# Reading a Nanobody Interface on GvpG, One Variant at a Time

The target is the gas vesicle protein GvpG from a member of the Patescibacteria group. Gas vesicles are gas-filled protein compartments that give some microbes buoyancy.

Target sequence: MAFLIDDLLLLPFRLGLDIAEKIRDMAAEELEDTPEKLQRELLDLEMALEIEEITKKEYEKKEKDILARMEALKKEESKQK

Starting nanobody sequence: QVQLVESGGGVVQPGRSLRLSCAASGSIPSIRLMGWYRQAPGKQRELVASIVPSISFINYADSVKGRFTISRDNSKNTMYLQMNSLKPEDTAVYYCYAFALVPVDSGPLEYGRYWGQGTQVTVSS

Backbone model:
Amino acid sequence: MAFLIDDLLLLPFRLGLDIAEKIRDMAAEELEDTPEKLQRELLDLEMALEIEEITKKEYEKKEKDILARMEALKKEESKQK
Amino acid sequence: QVQLVESGGGVVQPGRSLRLSCAASGSIPSIRLMGWYRQAPGKQRELVASIVPSISFINYADSVKGRFTISRDNSKNTMYLQMNSLKPEDTAVYYCYAFALVPVDSGPLEYGRYWGQGTQVTVSS
Repeated sequence: MAFLIDDLLLLPFRLGLDIAEKIRDMAAEELEDTPEKLQRELLDLEMALEIEEITKKEYEKKEKDILARMEALKKEESKQK
Repeated sequence: QVQLVESGGGVVQPGRSLRLSCAASGSIPSIRLMGWYRQAPGKQRELVASIVPSISFINYADSVKGRFTISRDNSKNTMYLQMNSLKPEDTAVYYCYAFALVPVDSGPLEYGRYWGQGTQVTVSS
């Protein structure tokens, strides 16, 4: 009797740990740079400048970051050859 | 002023190839991004391929990876899209696109988005 109750009490805790790990993995995947994601970020930045949502100076600062991340991704791909 | 002119569109059978060209004219001190978009009837305009010239970073839409190749000829200020193994779903108007820093009158350089008028590509038996 007591051992069956103890096993049932641990089950919700183990499910909670599994869910938390899945959420962490999903968040890490969403933050991962991909060529498509970086391209979309650059296009969105160009639009933001065109509609004057950001200044030219802000555009140039953010573009520099995106280009650096693109260059890093390109370099990583060539290492995997 | 910057002008983009596409050429090379046409009607071809499935499995054939076409090469699109985009010639840029005018004073273009710095091209930040160039690429190709397409729009099929009843669909939204979608990115097909792009290149960031300063770092030679190229991106393709999943639907064209392995079949289409973007390239540039800096000496002619021209961009190309080689389209191989064409399918009926590739039927669309293809637009050349550029984002560039260009002179405006006698003022400082300014960023601008530029589009060509489009060239029709039709893939049908």

Residue numbers run sequentially along each chain as shown, so the nanobody numbers do not follow an antibody numbering scheme. Every structure and every outcome below was inferred by computation; nothing was measured in the laboratory.

The site lies on helices of the target. It mixes hydrophobic side chains (Leu42, Leu43, Leu49, Leu67, Met70) with many acidic ones (Glu36, Glu46, Glu50, Glu60, Glu63, Glu71) and a few lysines, including Lys56 and Lys74. In the starting model, CDR1 of the nanobody placed Arg32 in a salt bridge with target Glu63 and Leu33 against Leu42 and Leu43. CDR2 set Ile55 and Phe57 against a patch around Met70. CDR3 contributed Phe99, Tyr111 and Arg113, the last paired with Glu50. This design was the first template, and each variant was compared with the template of its moment.

## 1. L33V + Y97K + F99M

This variant changed one CDR1 residue and two CDR3 residues, and it was predicted to weaken binding greatly. In the template, Leu33 rested on target Leu42 and Leu43, Tyr97 hydrogen-bonded to Glu46, and Phe99 lay against Glu46 and Tyr59. The variant gave no reliable model of the complex, so its new contacts cannot be read, and the loss cannot be assigned to any one of the three mutations. The template was unchanged.

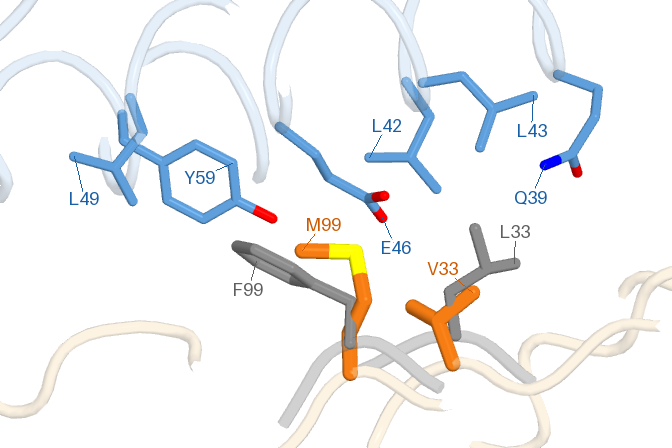
L33V and F99M, with the variant laid onto the earlier design's pose, near target Gln39, Leu42, Leu43, Glu46, Leu49 and Tyr59; old side chains are gray, new ones orange and target residues blue. These views use one predicted model apiece and draw its polar contacts as dashes; the text counts only contacts that most of the models share.

## 2. S56D

A single CDR2 mutation, S56D, was predicted to be neutral. Ser56 had used its backbone to hydrogen-bond to target Lys74, and Asp56 did the same. Because the backbone made this contact, the change of side chain probably mattered little here; no salt bridge to the lysine appeared in the model. The template kept Ser56.

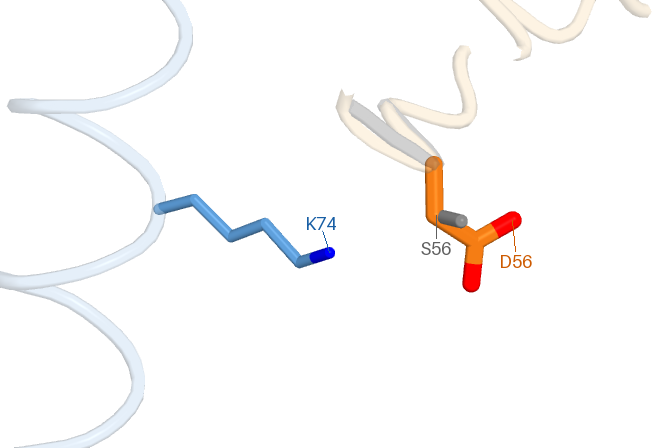
S56D beside target Lys74.

## 3. L33H

Position 33 in CDR1 was changed again, this time alone and to histidine. The mutation was predicted to be beneficial, and the variant became the new template. Leu33 had touched target Leu42 and Leu43. His33 kept both contacts, reached Glu46 as well and formed a hydrogen bond to it. A likely reason is that histidine can serve both halves of this spot, the greasy leucines and the acidic glutamate, whereas leucine offers nothing polar.

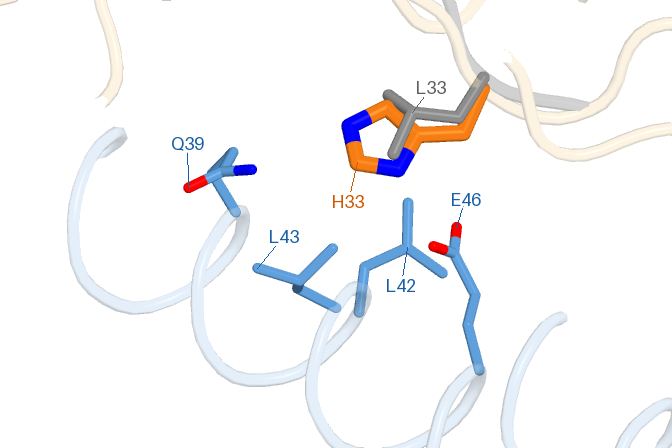
L33H near target Gln39, Leu42, Leu43 and Glu46.

## 4. L109D

L109D, in CDR3, was predicted to weaken binding. The backbone of Leu109 had hydrogen-bonded to target Lys56; Asp109 held no lasting contact with the target. Elsewhere, Tyr111 lost its contacts with Lys56 and Tyr59, and Val52 lost Leu67. Arg32 gained a salt bridge with Glu60, and Asn59 a hydrogen bond to the backbone of Glu36. The losses around Tyr111 may have outweighed these gains. The template with Leu109 was retained.

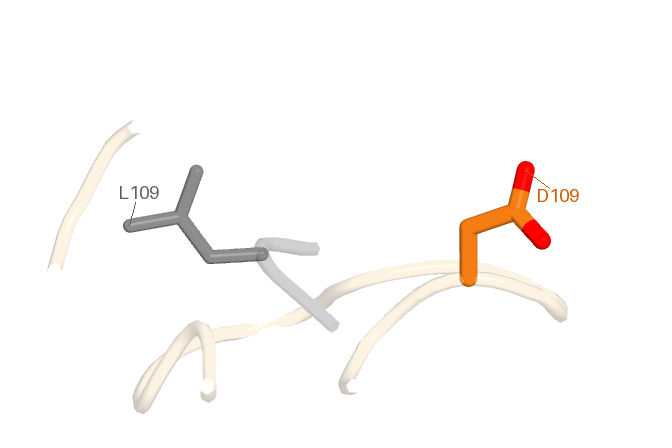
L109D, with the old binder laid onto the new pose; no target residue is close enough to be drawn.

## 5. V52M + I55D + N59V

Three CDR2 mutations were combined, and the variant was predicted to be strongly deleterious. Met52 kept target Met70 but exchanged Leu67 for Leu42. Val59 held on to Pro35 and Gln39 and added Glu36. The sharpest change was at position 55: Ile55 had lain against Leu67 and Met70 with a backbone hydrogen bond to Lys74, and Asp55 kept none of this. A charged side chain is a poor match for a hydrophobic patch, which may explain part of the loss, but the three mutations were not separated. The previous template stood.

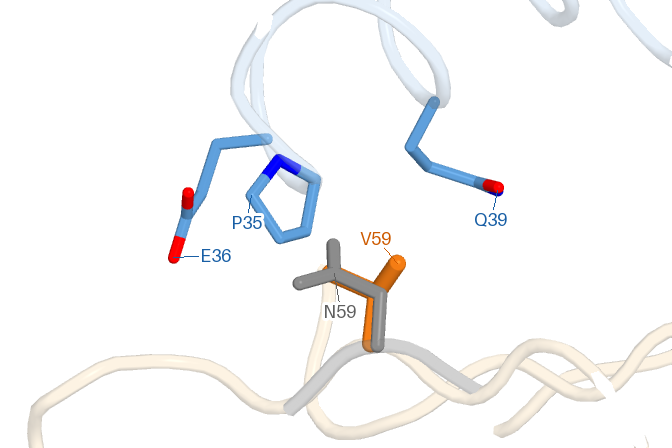
N59V near target Pro35, Glu36 and Gln39.

## 6. S50F + V52D + Y97M

Two CDR2 residues and one CDR3 residue changed together here. Binding was predicted to be far weaker. Val52 had been in contact with target Leu67 and Met70, while Ser50 and Tyr97 made only marginal contact with Gln39 and Leu43 respectively. No dependable pose was obtained for the variant, so the contacts do not show which mutation did the harm. Placing the charge of Asp52 where valine had met two hydrophobic residues is one plausible contributor. The template carried over unaltered.

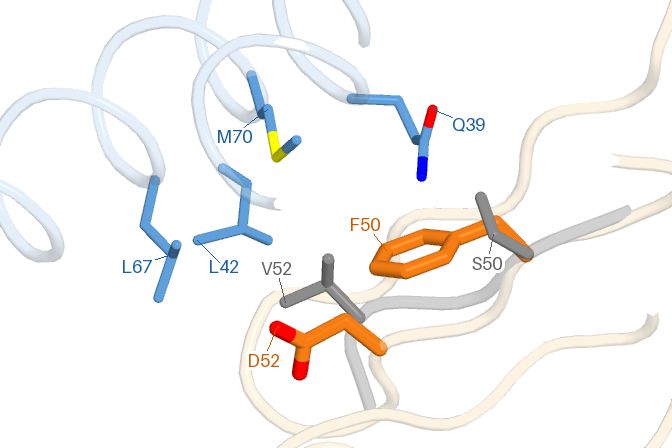
V52D and S50F, with the variant laid onto the earlier design's pose, near target Gln39, Leu42, Leu67 and Met70.

## 7. L109Q

Position 109 returned with glutamine in place of leucine, and the mutation was predicted to be neutral. Gln109 kept the backbone hydrogen bond to target Lys56 that Leu109 had made. Since that contact does not depend on the side chain, an uncharged polar residue was apparently tolerated. Leu109 stayed in the template.

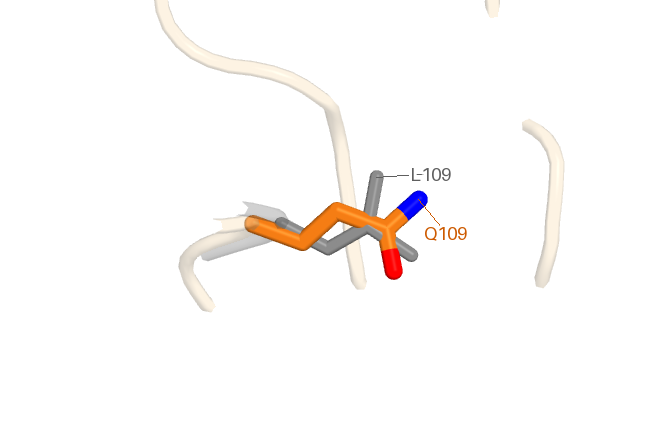
L109Q; no target residue is close enough to be drawn.

## 8. F57V

The CDR2 mutation F57V was predicted to be deleterious. Phe57 had covered target Pro35, Met70 and Leu73; Val57 lost all three and touched Lys74 instead. His33 gained a hydrogen bond to Gln39 and Tyr37 a contact with Leu43, but Asn59 lost Pro35. Valine is smaller than phenylalanine and has no ring, so it probably could not cover the same hydrophobic surface. Phe57 remained in the template.

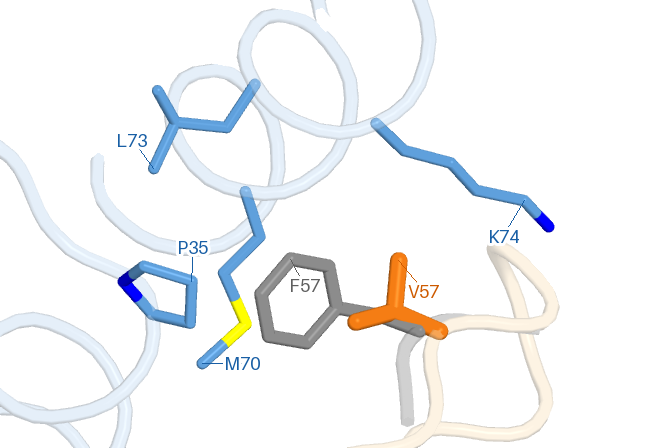
F57V near target Pro35, Met70, Leu73 and Lys74.

## 9. S56D + P103L + R113A

This variant joined one CDR2 mutation to two in CDR3, and it was predicted to strengthen binding. It replaced the template. Asp56 kept the backbone hydrogen bond to target Lys74 and now added a salt bridge to it. Residue 103 had no lasting target contact before or after. Arg113 gave up its salt bridge with Glu50 and its contact with Glu46, while Ala113 still touched Glu50 and hydrogen-bonded to it through its backbone. Tyr37 gained Leu43, and Tyr97 gained Met47. The new pairing of opposite charges at position 56 may have helped, yet S56D alone had been neutral in the original template, so the gain belongs to the combination.

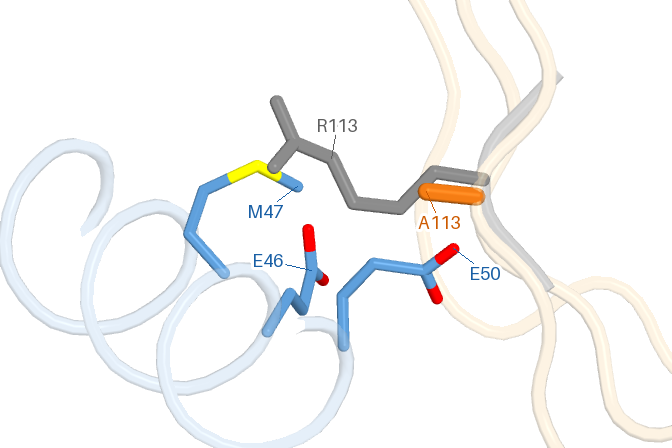
R113A near target Glu46, Met47 and Glu50.

## 10. S50E + F57L + Y111M

Two CDR2 mutations and one in CDR3 were made in the new template, and binding was predicted to be much weaker. Glu50 made a firmer contact with target Gln39 than Ser50 had. Leu57 kept Met70 and gained Lys74 but lost Pro35. Met111 still touched Leu49, Lys56 and Tyr59, but the contact and hydrogen bond that Tyr111 had made with Glu60 were gone. Methionine lacks the hydroxyl group of tyrosine, which fits the missing hydrogen bond, although the share of each mutation is unknown. The variant was set aside.

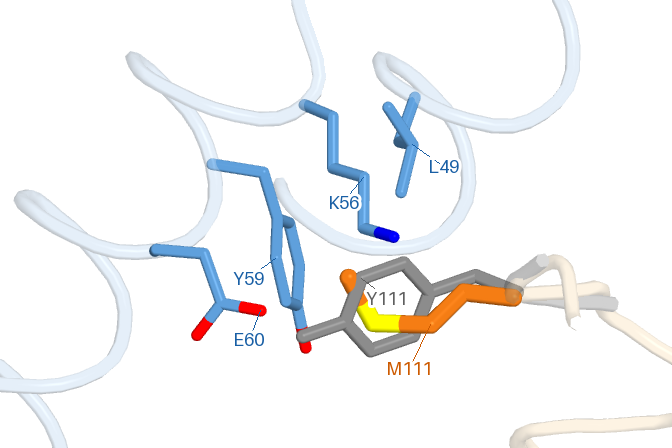
Y111M near target Leu49, Lys56, Tyr59 and Glu60.

## 11. G112A

G112A, a small change in CDR3, was predicted to be deleterious. Gly112 had made only slight contact with target Glu50, and Ala112 made none that lasted. Phe99 also lost its contact with Leu49. These differences are modest and do not fully explain the result; the added methyl group may have disturbed the loop. Gly112 was kept in the template.

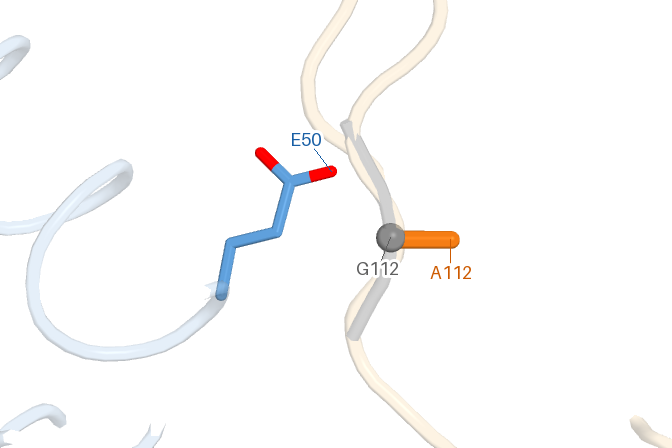
G112A near target Glu50.

## 12. L109D

The aspartate tried earlier at position 109 was introduced again, now in a template that also carried Asp56, Leu103 and Ala113. This time it was predicted to be neutral. Asp109 retained the backbone hydrogen bond to target Lys56, which the earlier L109D model had lost. The same mutation therefore had a different predicted effect in a different background, and the contacts do not show which of the other changes was responsible. The template was not altered.

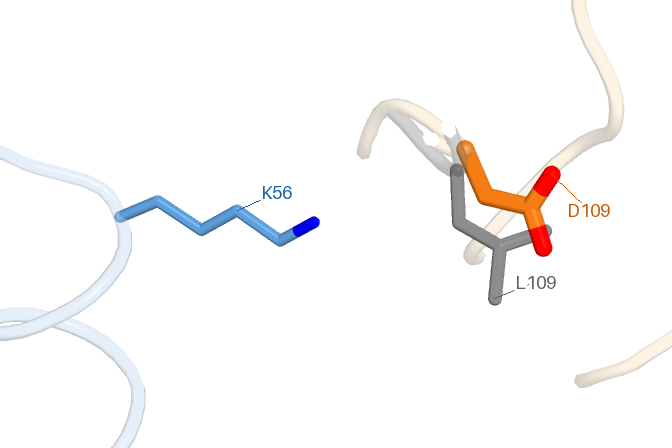
L109D near target Lys56.

## 13. R32K + I55V + P108G

One mutation in each CDR gave a variant that was predicted to be neutral. Lys32 kept the salt bridge with target Glu63. Val55 kept Leu67, Met70 and Glu71 along with the backbone hydrogen bond to Lys74. Residue 108 had no lasting target contact in either form. Phe57 gained Lys74, and Phe99 lost Leu49. Two of the mutations preserved charge or hydrophobic character, which probably accounts for the similar result, though small opposing effects could be hidden. The template remained in place.

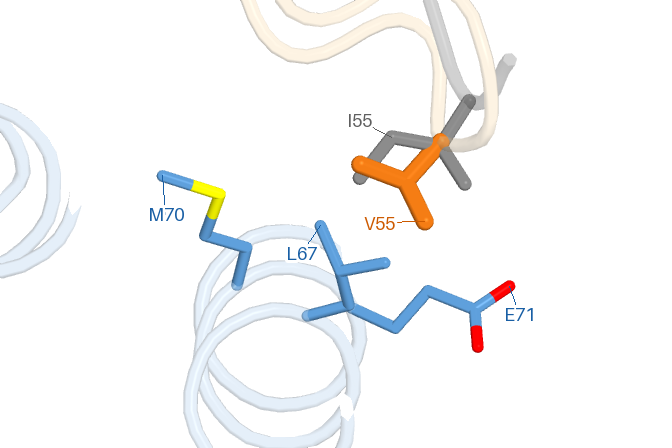
I55V, with the old binder laid onto the new pose, near target Leu67, Met70 and Glu71.

## 14. F57L + N59G + A113I

With two CDR2 mutations and one in CDR3, this variant was predicted to be strongly deleterious. Leu57 kept target Met70 and gained Lys74 and a backbone hydrogen bond to Gln39, but lost Pro35. Gly59, which has no side chain, made only faint contact where Asn59 had met Pro35. Ile113 gained Glu46 and Met47 but lost the backbone hydrogen bond to Glu50. The whole binder also moved, and Tyr37 lost both Gln39 and Leu43. With so much changing at once, no single mutation can be blamed. The template was left as it stood.

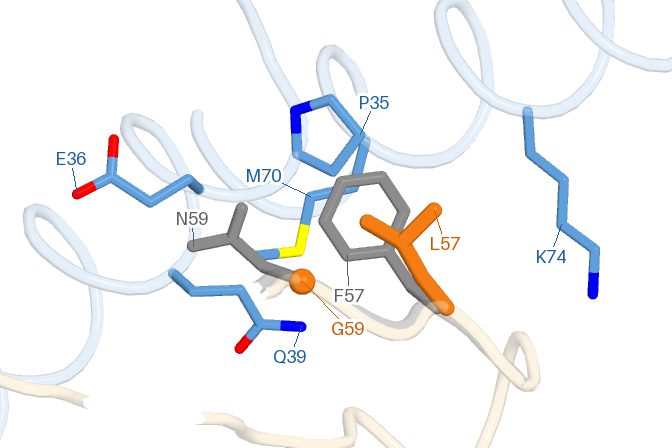
F57L and N59G, with the old binder laid onto the new pose, near target Pro35, Glu36, Gln39, Met70 and Lys74.

## 15. H33L

H33L restored the original CDR1 leucine in the current template and was predicted to weaken binding. Leu33 touched target Gln39, Leu42 and Glu46, as His33 had, and added Leu43, but the hydrogen bond to Glu46 disappeared. Tyr37 also lost Gln39 and Leu43. Leucine made no fewer direct contacts than histidine, so the missing polar link is the likelier reason. His33 stayed.

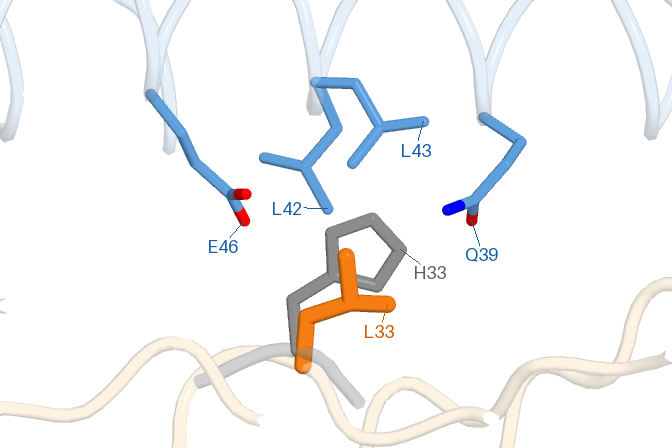
H33L near target Gln39, Leu42, Leu43 and Glu46.

## 16. R32K

R32K, in CDR1, was tested alone and was predicted to be neutral. Lys32 formed the same salt bridge with target Glu63 as Arg32, presumably because both side chains are positively charged. Three contacts elsewhere were lost, including the backbone hydrogen bond from Leu109 to Lys56, without a clear predicted cost. The template kept Arg32.

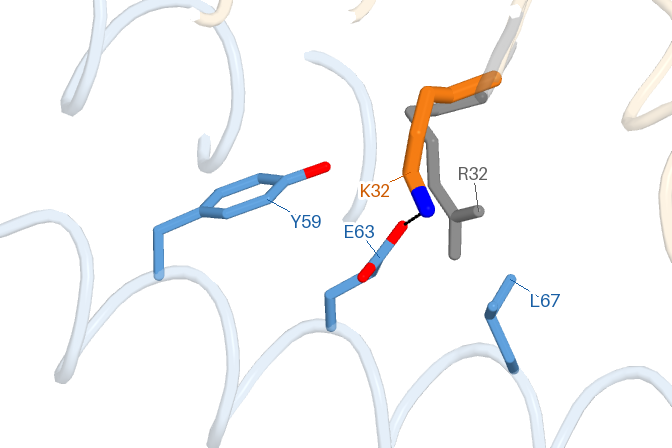
R32K near target Tyr59, Glu63 and Leu67.

## The final design

The best design was the template set by S56D + P103L + R113A, which also carried L33H. It was predicted to bind better than the starting nanobody.

Final nanobody sequence: QVQLVESGGGVVQPGRSLRLSCAASGSIPSIRHMGWYRQAPGKQRELVASIVPSIDFINYADSVKGRFTISRDNSKNTMYLQMNSLKPEDTAVYYCYAFALVLVDSGPLEYGAYWGQGTQVTVSS

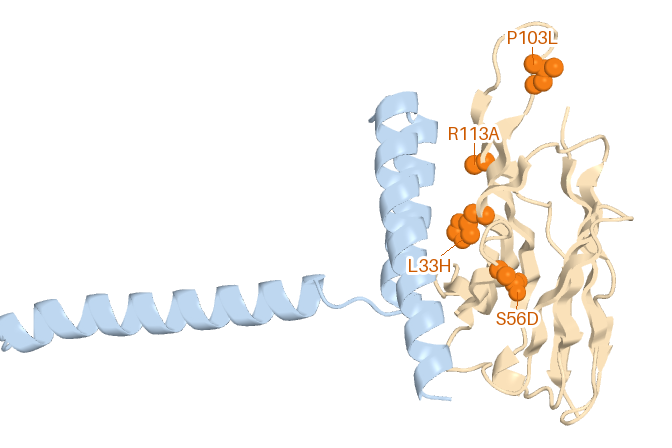
The whole final complex, with the target in pale blue, the binder in pale orange and the side chains that differ from the start as orange spheres.

## What this target wants from a binder

The clearest lesson is at position 33. The predictions favor a side chain that meets target Leu42 and also hydrogen-bonds to Glu46: histidine did better than leucine in both templates. At position 32 they favor a positive charge facing Glu63, and arginine and lysine served equally well.

In CDR2, the predictions favor hydrophobic residues facing Leu67 and Met70. Phenylalanine is preferred at position 57, where valine alone was worse and leucine appeared only in combinations that failed. At position 55, valine was tolerated within a neutral combination, whereas aspartate appeared in a very poor one. Acidic residues are best kept away from positions 52 and 55, though neither was tested alone. Aspartate at position 56 can pair with Lys74, but its benefit was seen only alongside other mutations.

In CDR3, Tyr111 is worth keeping for its contacts with Leu49, Lys56, Tyr59 and Glu60, although its only replacement came in a combination. Gly112 is better left alone. Position 109 tolerates glutamine, and aspartate in one background but not the other. Alanine at position 113 belonged to a successful combination, so a salt bridge to Glu50 does not appear essential. Changes at positions 50, 59, 97 and 99 occurred only in combinations that failed, so they call for caution rather than a firm rule.